Q: How does an antibody grip a site made largely of beta strands, where greasy and aromatic side chains lie among backbone groups that need hydrogen-bond partners? The target is a NIL domain-containing protein from Lactobacillales.

Target sequence: ALVHNLKDNEVFARLSYVGYTTDEPLIAGLFRDFNVTANILYGNIEILQETPVGSLLVILSGESAQLKAALGTLRDHHVTVELIKGGQSL

Starting antibody Fv: VH: QVQLVQSGAEVKKPGASVKVSCKASGYTYTYQATHWVRQAPGQGLEWMGWILLKSGKTNYAQKFQGRVTMTRDTSISTAYMELSRLRSDDTAVYYCARNNSVFEYLVDRLIHYWGQGTLVTVSS VL: DIQMTQSPSSLSASVGDRVTITCRASQSVDYFLNWYQQKPGKAPKLLIYAIETLQSGVPSRFSGSGSGTDFTLTISSLQPEDFATYYCQQGYSSPTTFGQGTKVEIK

This is the structural model for those sequences.
């Protein structure tokens, strides 16, 4: 039970980025650098005006300060982060 | 944005086979899957299986194991579903449907796009 | 296999009505519950995924709710273009399965 039972250390988010989807380097970096885990619920790739755009629906789990740092790193790598539920202190 | 265009309607006799094609626009990722789902007249949706377009790996519903074969031709972005030993209760609209997942374990999560459907009529 | 049971099998409603369709799974499907709309002679179209997330282009009068085994699709003010058959689908485990459908007809 995930989104309707979201824990205090969890956020439900959509991650969007340009280009083909890469499965591992960005997600693995979250765990390695921030001890933040990502549970990927859905993934999609769309073509918008001949440009591939990847979208992931995820639950991110971690300590609040590390979650904030991880989201910042995602944004620095040009990932659009939409917080859907949780993460009021982020 | 992804279009799935299927081959035209077919009329078959019991005992024959049918092969339905599904051509996709757009590009193919390792874990893009084509599902096949059928709908008998006045009935609901029945999942038949999927094929991964790059690898050719398949997963068939148990009901169709031994009668269904799913293949693909990556050079023309086309998936195929062949159903053998047809009987009258195989009369249905056959849909191809696309899951555009980035991981194999996500291919069953949902269907993003559907083809227009192919009516297969099996009559004696 | 996880069985998905929709209720009602059909209903008649007028434009402007609030319509509620339920979907029950034979076991928990977590958040992996989706809704599709199918108009006569047309392919199904994704409407809602992950219980409550609207697919792009879907009007806000559609909403989803529920958890675990019990799920609801709601149309807050029925429009003429909403007369269709609606299917739930679980993406939790293979094989993916669909509900039997709920036909919404104009009164």

A: It must match both shape and polarity. All structures and outcomes here are computed, not measured. Numbering runs sequentially along each chain, and residues not marked heavy or light belong to the target.

Q: Light Tyr31 rests on Val3, and light Ala50 touches Tyr42 and hydrogen-bonds to it through its backbone. What does light Y31N + A50F do?

A: It outperforms the start in silico and becomes the current lead. Light Asn31 bonds to the backbone of Ala1 and Val3, while light Phe50 covers Leu41, Tyr42 and Leu57. The pose shifts, pairing the heavy CDR-H3 backbone with Gly43 and Ile45. Either mutation could be responsible.

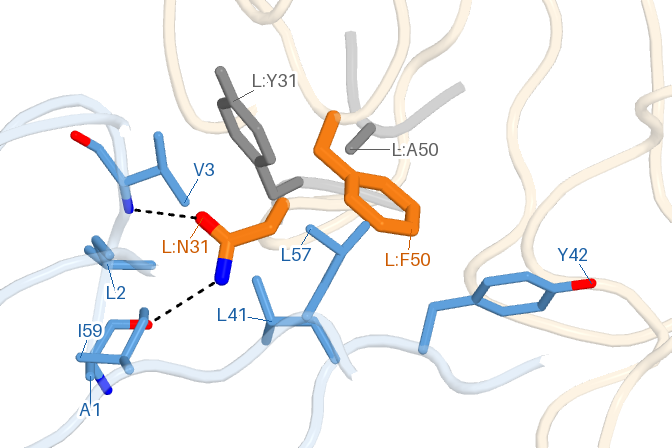
Light Y31N + A50F near Ala1, Val3, Leu41, Tyr42 and Leu57, with old side chains gray, new ones orange and target residues blue. Throughout, dashed lines are the polar contacts of just the one model drawn; the text goes by what most predictions agree on, which may be fewer bonds.

Q: Heavy Tyr27 grazes Ile47, and heavy Leu106 and Leu110 lie against Tyr42. What about heavy Y27F + L106G + L110I?

A: This is predicted to be severely damaging, with no reliable pose. Glycine may strip cover from the Tyr42 ring and loosen the loop.

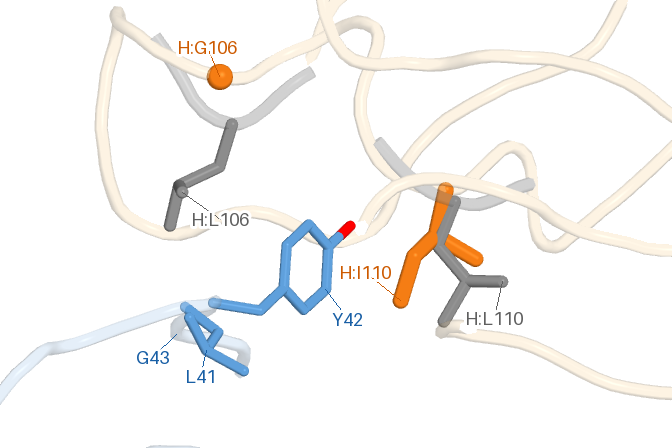
Heavy L106G + L110I near Leu41, Tyr42 and Gly43.

Q: And heavy Y105F with light I51T + E52D? Heavy Tyr105 brushes Ile40, light Ile51 has no lasting contact, and light Glu52 touches Val3 and forms a salt bridge with Lys85.

A: The variant is predicted to be tolerated, about level with the current lead, which stays. Heavy Phe105 settles on Ile40, while light Thr51 and the shorter Asp52 hold no steady contact. New packing may offset the loss, or the salt bridge may matter little.

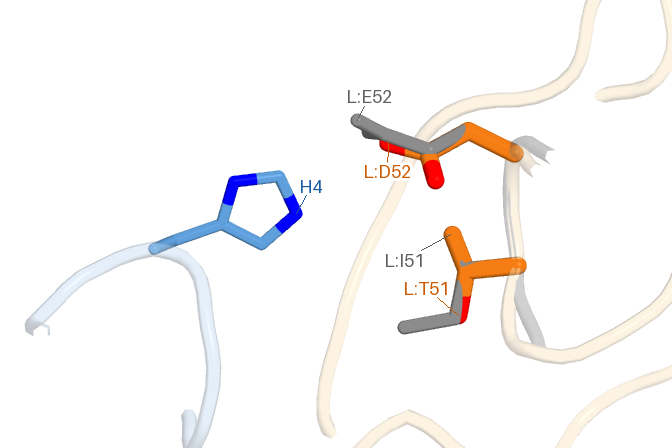
Light I51T + E52D near His4, with the old binder overlaid on the new pose.

Q: Heavy Thr28 has no steady partner, heavy Leu106 meets Tyr42, and heavy Tyr113 hydrogen-bonds to Glu46. How does heavy T28G + L106Y + Y113N fare?

A: It underperforms badly in silico, and its placement is uncertain. Tyrosine may fit poorly at heavy 106, and asparagine may fall short of Glu46.

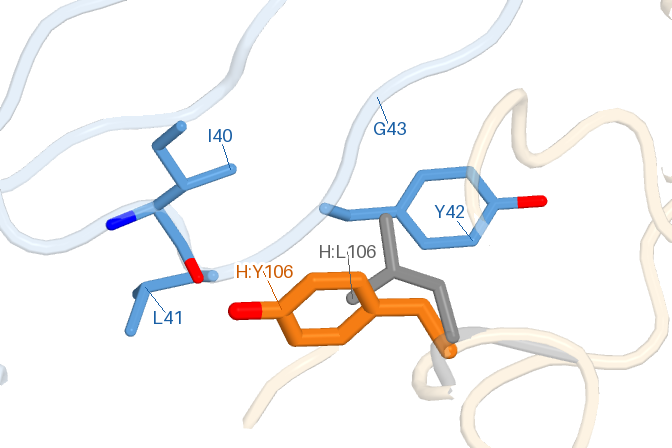
Heavy L106Y overlaid on the earlier pose near Ile40, Leu41, Tyr42 and Gly43.

Q: Take heavy Y105H + H112D with light F50A. Heavy Tyr105 skims Ile40, heavy His112 lacks a steady contact, and light Phe50 spans Leu41, Tyr42 and Leu57.

A: That is computed to be highly unfavorable. No dependable pose emerges, so the contacts cannot separate the lost ring from the added charge or the histidine.

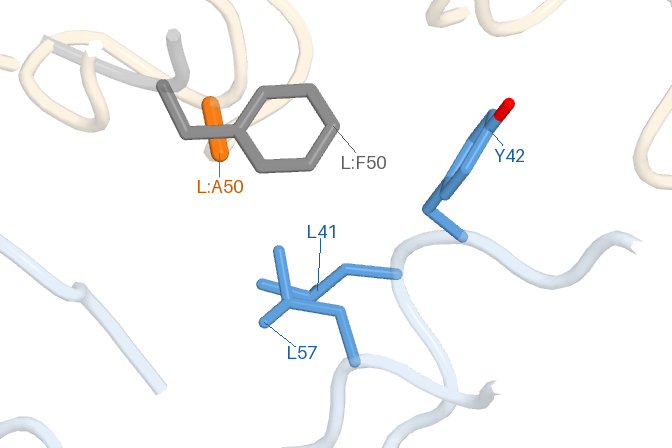
Light F50A beside Leu41, Tyr42 and Leu57.

Q: What of heavy Y105P + R109Y with light E52Q? Heavy Tyr105 is at Ile40, heavy Arg109 bonds to the Ile40 and Leu41 backbone, and light Glu52 meets Val3 and Lys85.

A: Severe damage is predicted, without a settled pose. Tyrosine cannot reproduce arginine's array of hydrogen-bond donors, and proline may distort the loop.

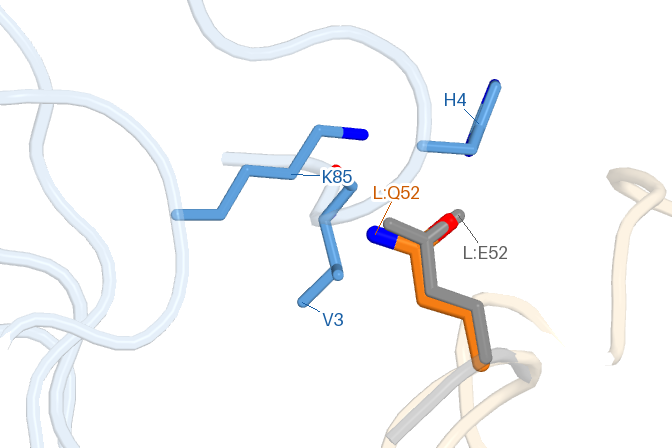
Light E52Q overlaid on the earlier pose near Val3, His4 and Lys85.

Q: Heavy Asn100 pairs backbones with Ile45, heavy Tyr113 bonds to Glu46, and light Phe50 covers Leu41, Tyr42 and Leu57. How about heavy N100F + Y113N with light F50V?

A: It underperforms the current lead in silico. Heavy Phe100 lies on Gly43, Asn44 and Ile45, and light Val50 on Val3, Leu41 and Leu57. The bonds to Gly43, Ile45 and Glu46 disappear, suggesting that greasy contact does not repay their loss.

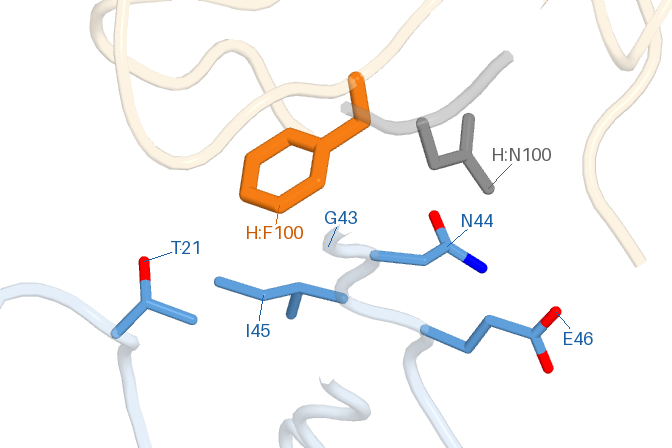
Heavy N100F near Gly43, Asn44, Ile45 and Glu46.

Q: With heavy Asn100 bonded to Ile45, and heavy Ser101 and Leu106 against Tyr42, what follows from heavy N100L + S101K + L106V?

A: The result is computed to be very unfavorable, and the complex is poorly defined. Reshaping the loop here may upset its backbone pairing.

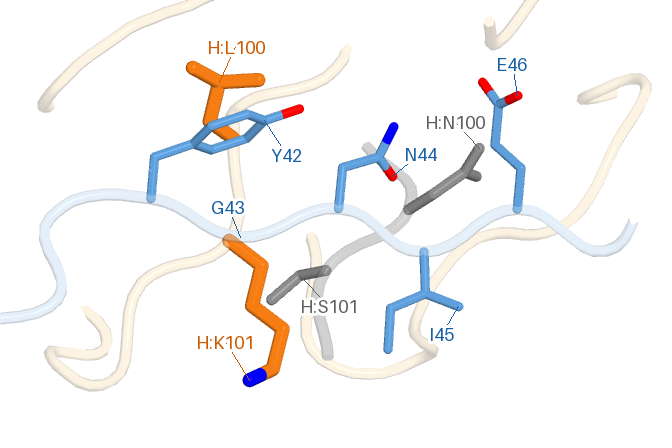
Heavy N100L + S101K along Tyr42, Gly43, Asn44 and Ile45.

Q: Consider heavy S101K with light Y49L. Heavy Ser101 touches Tyr42, while light Tyr49 bonds to Arg14 and rests on Leu57.

A: This falls far behind in silico, with no trustworthy pose. Both variants carrying heavy Lys101 fare badly, so a long, charged side chain may not fit there, though neither isolates it.

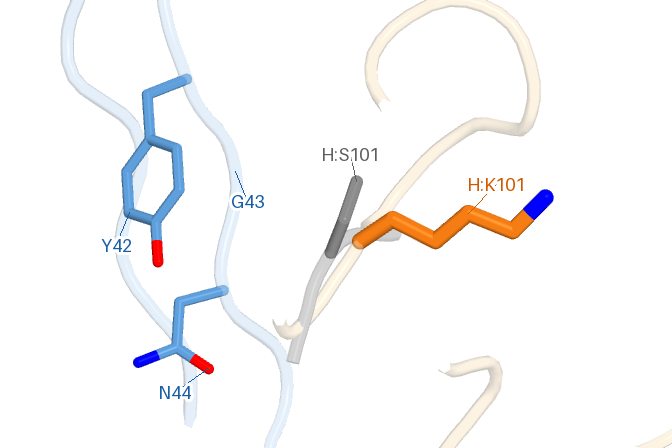
Heavy S101K near Tyr42, Gly43 and Asn44.

Q: What happens with heavy V102Q + R109F and light T53F? Heavy Val102 pairs backbones with Gly43 and lies along Gly43 to Ile45, heavy Arg109 bonds to Ile40 and Leu41, and light Thr53 grazes Phe12 and Ile84.

A: It is predicted to be very damaging, leaving the pose unresolved. Phenylalanine cannot donate arginine's side-chain hydrogen bonds, and glutamine may suit the Ile45 surface poorly.

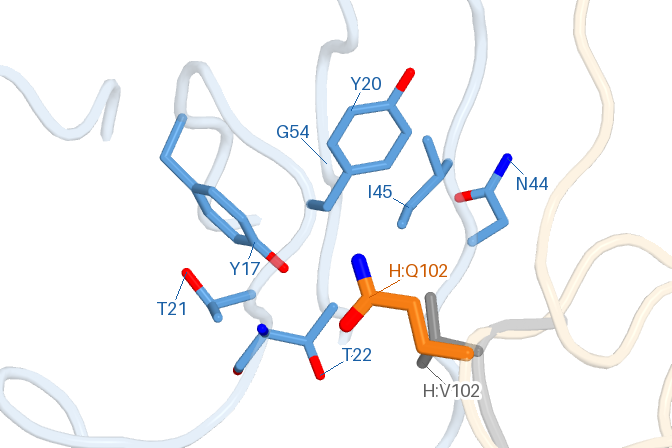
Heavy V102Q overlaid on the earlier pose near Tyr20, Thr21, Asn44 and Ile45.

Q: Heavy Tyr29 has no stable contact, heavy Tyr105 brushes Ile40, and light Phe50 sits on Leu41, Tyr42 and Leu57. And heavy Y29A + Y105W with light F50R?

A: The combination is computed to be strongly unfavorable, with no clear pose. Arginine would put charge on a hydrophobic patch, one plausible cause.

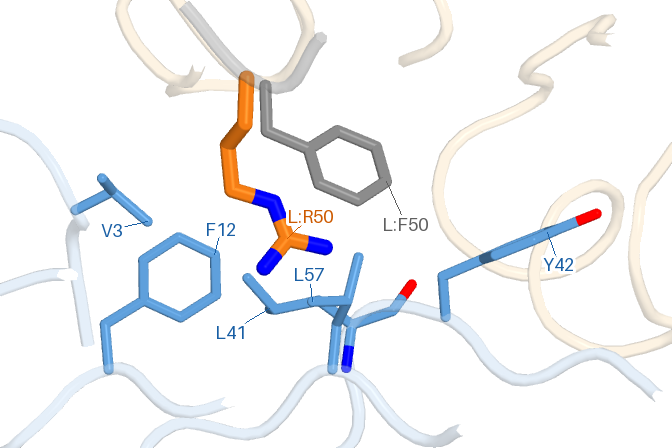
Light F50R overlaid on the earlier pose near Leu41, Tyr42 and Leu57.

Q: How does heavy Y27W + T28N + L110Y do? Heavy Tyr27 skims Ile47, heavy Thr28 has no regular partner, and heavy Leu110 touches Tyr42.

A: It underperforms by a wide margin in silico and cannot be placed reliably. The larger rings may crowd the interface, particularly beside Tyr42.

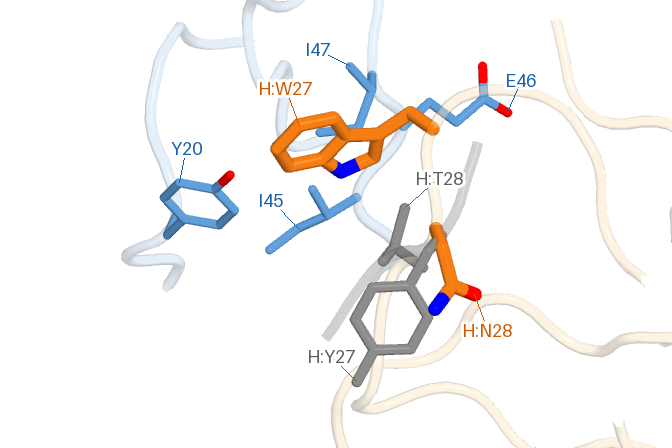
Heavy Y27W + T28N overlaid on the earlier pose near Tyr20, Ile45 and Ile47.

Q: Light Asn31 bonds to the Ala1 and Val3 backbone, and light Tyr49 contacts Arg14 and Leu57. What about light N31F + Y49R?

A: The pair is predicted to be highly damaging, and no convincing pose forms. Phenylalanine lacks the bonding amide, and the new arginine may repel Arg14.

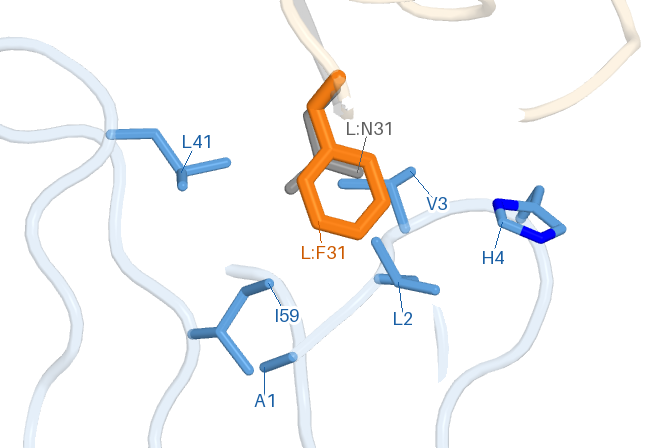
Light N31F overlaid on the earlier pose near Ala1, Leu2, Val3 and Leu41.

Q: And heavy S101N + L106M + R109K, where heavy Ser101 and Leu106 touch Tyr42 and heavy Arg109 holds the Ile40 and Leu41 backbone?

A: Though chemically conservative, this is computed to be very unfavorable, with an uncertain pose. Lysine keeps the charge but lacks arginine's flat guanidinium, so bonding geometry may matter.

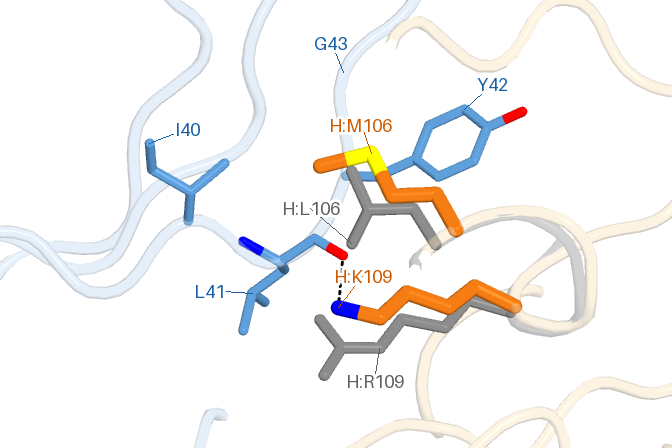
Heavy L106M + R109K near Ile40, Leu41 and Tyr42.

Q: Heavy Ser101 touches Tyr42, heavy Val102 pairs with Gly43, and light Asn31 bonds to Ala1 and Val3. What does heavy S101P + V102T with light N31L give?

A: It underperforms sharply in silico. Heavy Pro101 and Thr102 only graze Gly43 and Asn44, and light Leu31 rests on Val3 and Phe12. Losing the bonds to Gly43, Ala1 and Val3, plus heavy Arg109's bond to Ile40, probably explains it.

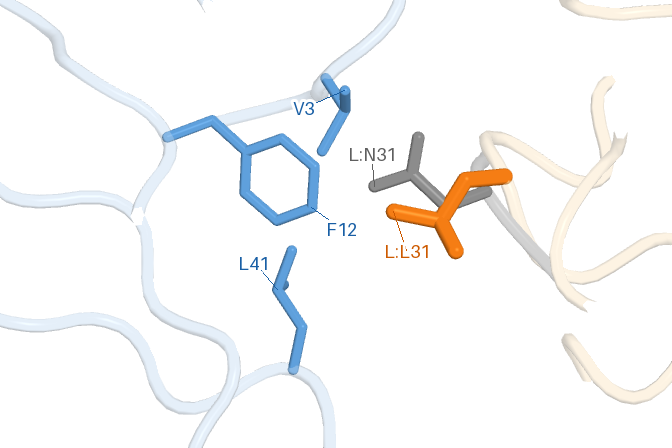
Light N31L near Val3, Phe12 and Leu41, with the old binder overlaid on the new pose.

Q: What about heavy S101N with light F32I + E52L? Heavy Ser101 touches Tyr42, light Phe32 rests on Leu41, and light Glu52 meets Val3 and Lys85.

A: This is predicted to be advantageous and becomes the current lead. Heavy Asn101 keeps the Tyr42 contact, light Ile32 just brushes Leu41, and light Leu52 lies on Val3 and Phe12. Hydrophobic packing may be worth more here than the salt bridge. The earlier setback with heavy S101N probably involves its companion mutations.

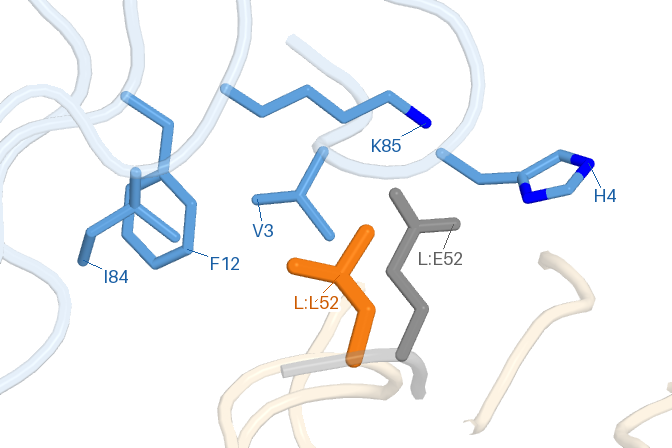
Light E52L near Val3, Phe12, Ile84 and Lys85.

Q: Light Tyr49 bonds to Arg14 and touches Leu57, light Phe50 covers Leu41, Tyr42 and Leu57, and light Thr53 grazes Phe12, Arg14 and Ile84. How does light Y49M + F50A + T53V fare?

A: It is computed to be strongly favorable and becomes the current lead. Light Met49 fits against Tyr42 and Leu57, light Ala50 regains its backbone bond to Tyr42, and light Val53 nestles on Phe12 and Ile84. Heavy Asn99 gains a bond to Asn44. Removing bulky rings may let Tyr42 seat better, though light F50A also appears in a poor variant, so its value may depend on context.

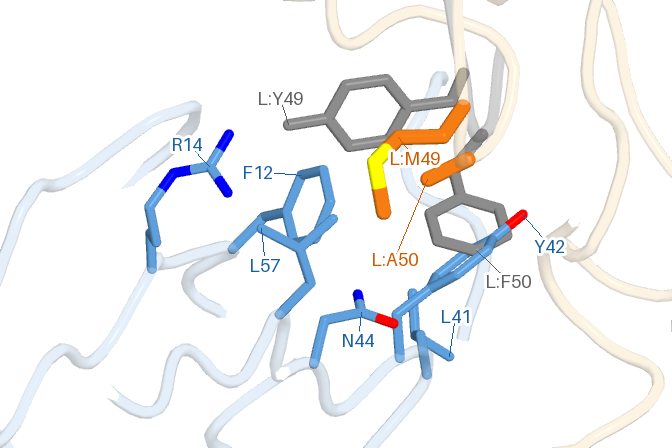
Light Y49M + F50A near Arg14, Leu41, Tyr42 and Leu57.

Q: Which design is best overall?

A: That last variant, which far outperforms the start in silico and has a confidently modelled interface. It carries heavy S101N and light Y31N + F32I + Y49M + E52L + T53V, with light 50 back to alanine.

Final sequence: VH: QVQLVQSGAEVKKPGASVKVSCKASGYTYTYQATHWVRQAPGQGLEWMGWILLKSGKTNYAQKFQGRVTMTRDTSISTAYMELSRLRSDDTAVYYCARNNNVFEYLVDRLIHYWGQGTLVTVSS VL: DIQMTQSPSSLSASVGDRVTITCRASQSVDNILNWYQQKPGKAPKLLIMAILVLQSGVPSRFSGSGSGTDFTLTISSLQPEDFATYYCQQGYSSPTTFGQGTKVEIK

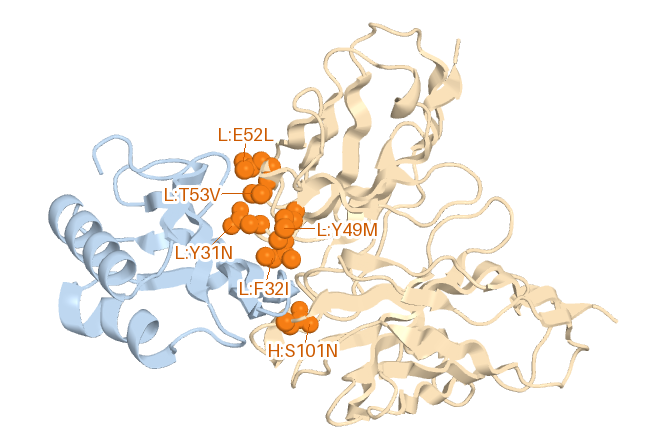
The final complex, with the target pale blue, the binder pale orange and side chains differing from the start as orange spheres.

Q: What does this target want from a binder?

A: The predictions favor enclosing Tyr42 with aliphatic side chains at heavy 106 and 110 and light 32 and 49, while light Asn34 and the light Ala50 backbone hydrogen-bond to it. They favor satisfying the target's backbone: heavy Arg109 at Ile40 and Leu41, heavy Asn100 and Val102 pairing with Ile45 and Gly43, and light Asn31 at Ala1 and Val3. Heavy Asn99 and Tyr113 supply polar partners for Asn44 and Glu46, and medium-sized hydrophobic residues at light 52 and 53 suit Val3, Phe12 and Ile84.

Since the mutations come in groups, individual blame is inferred. Still, the predictions argue against replacing heavy Arg109, Leu106 or Leu110, putting lysine or proline at heavy 101, placing arginine at light 49 or 50, and trading backbone hydrogen bonds for greasy bulk.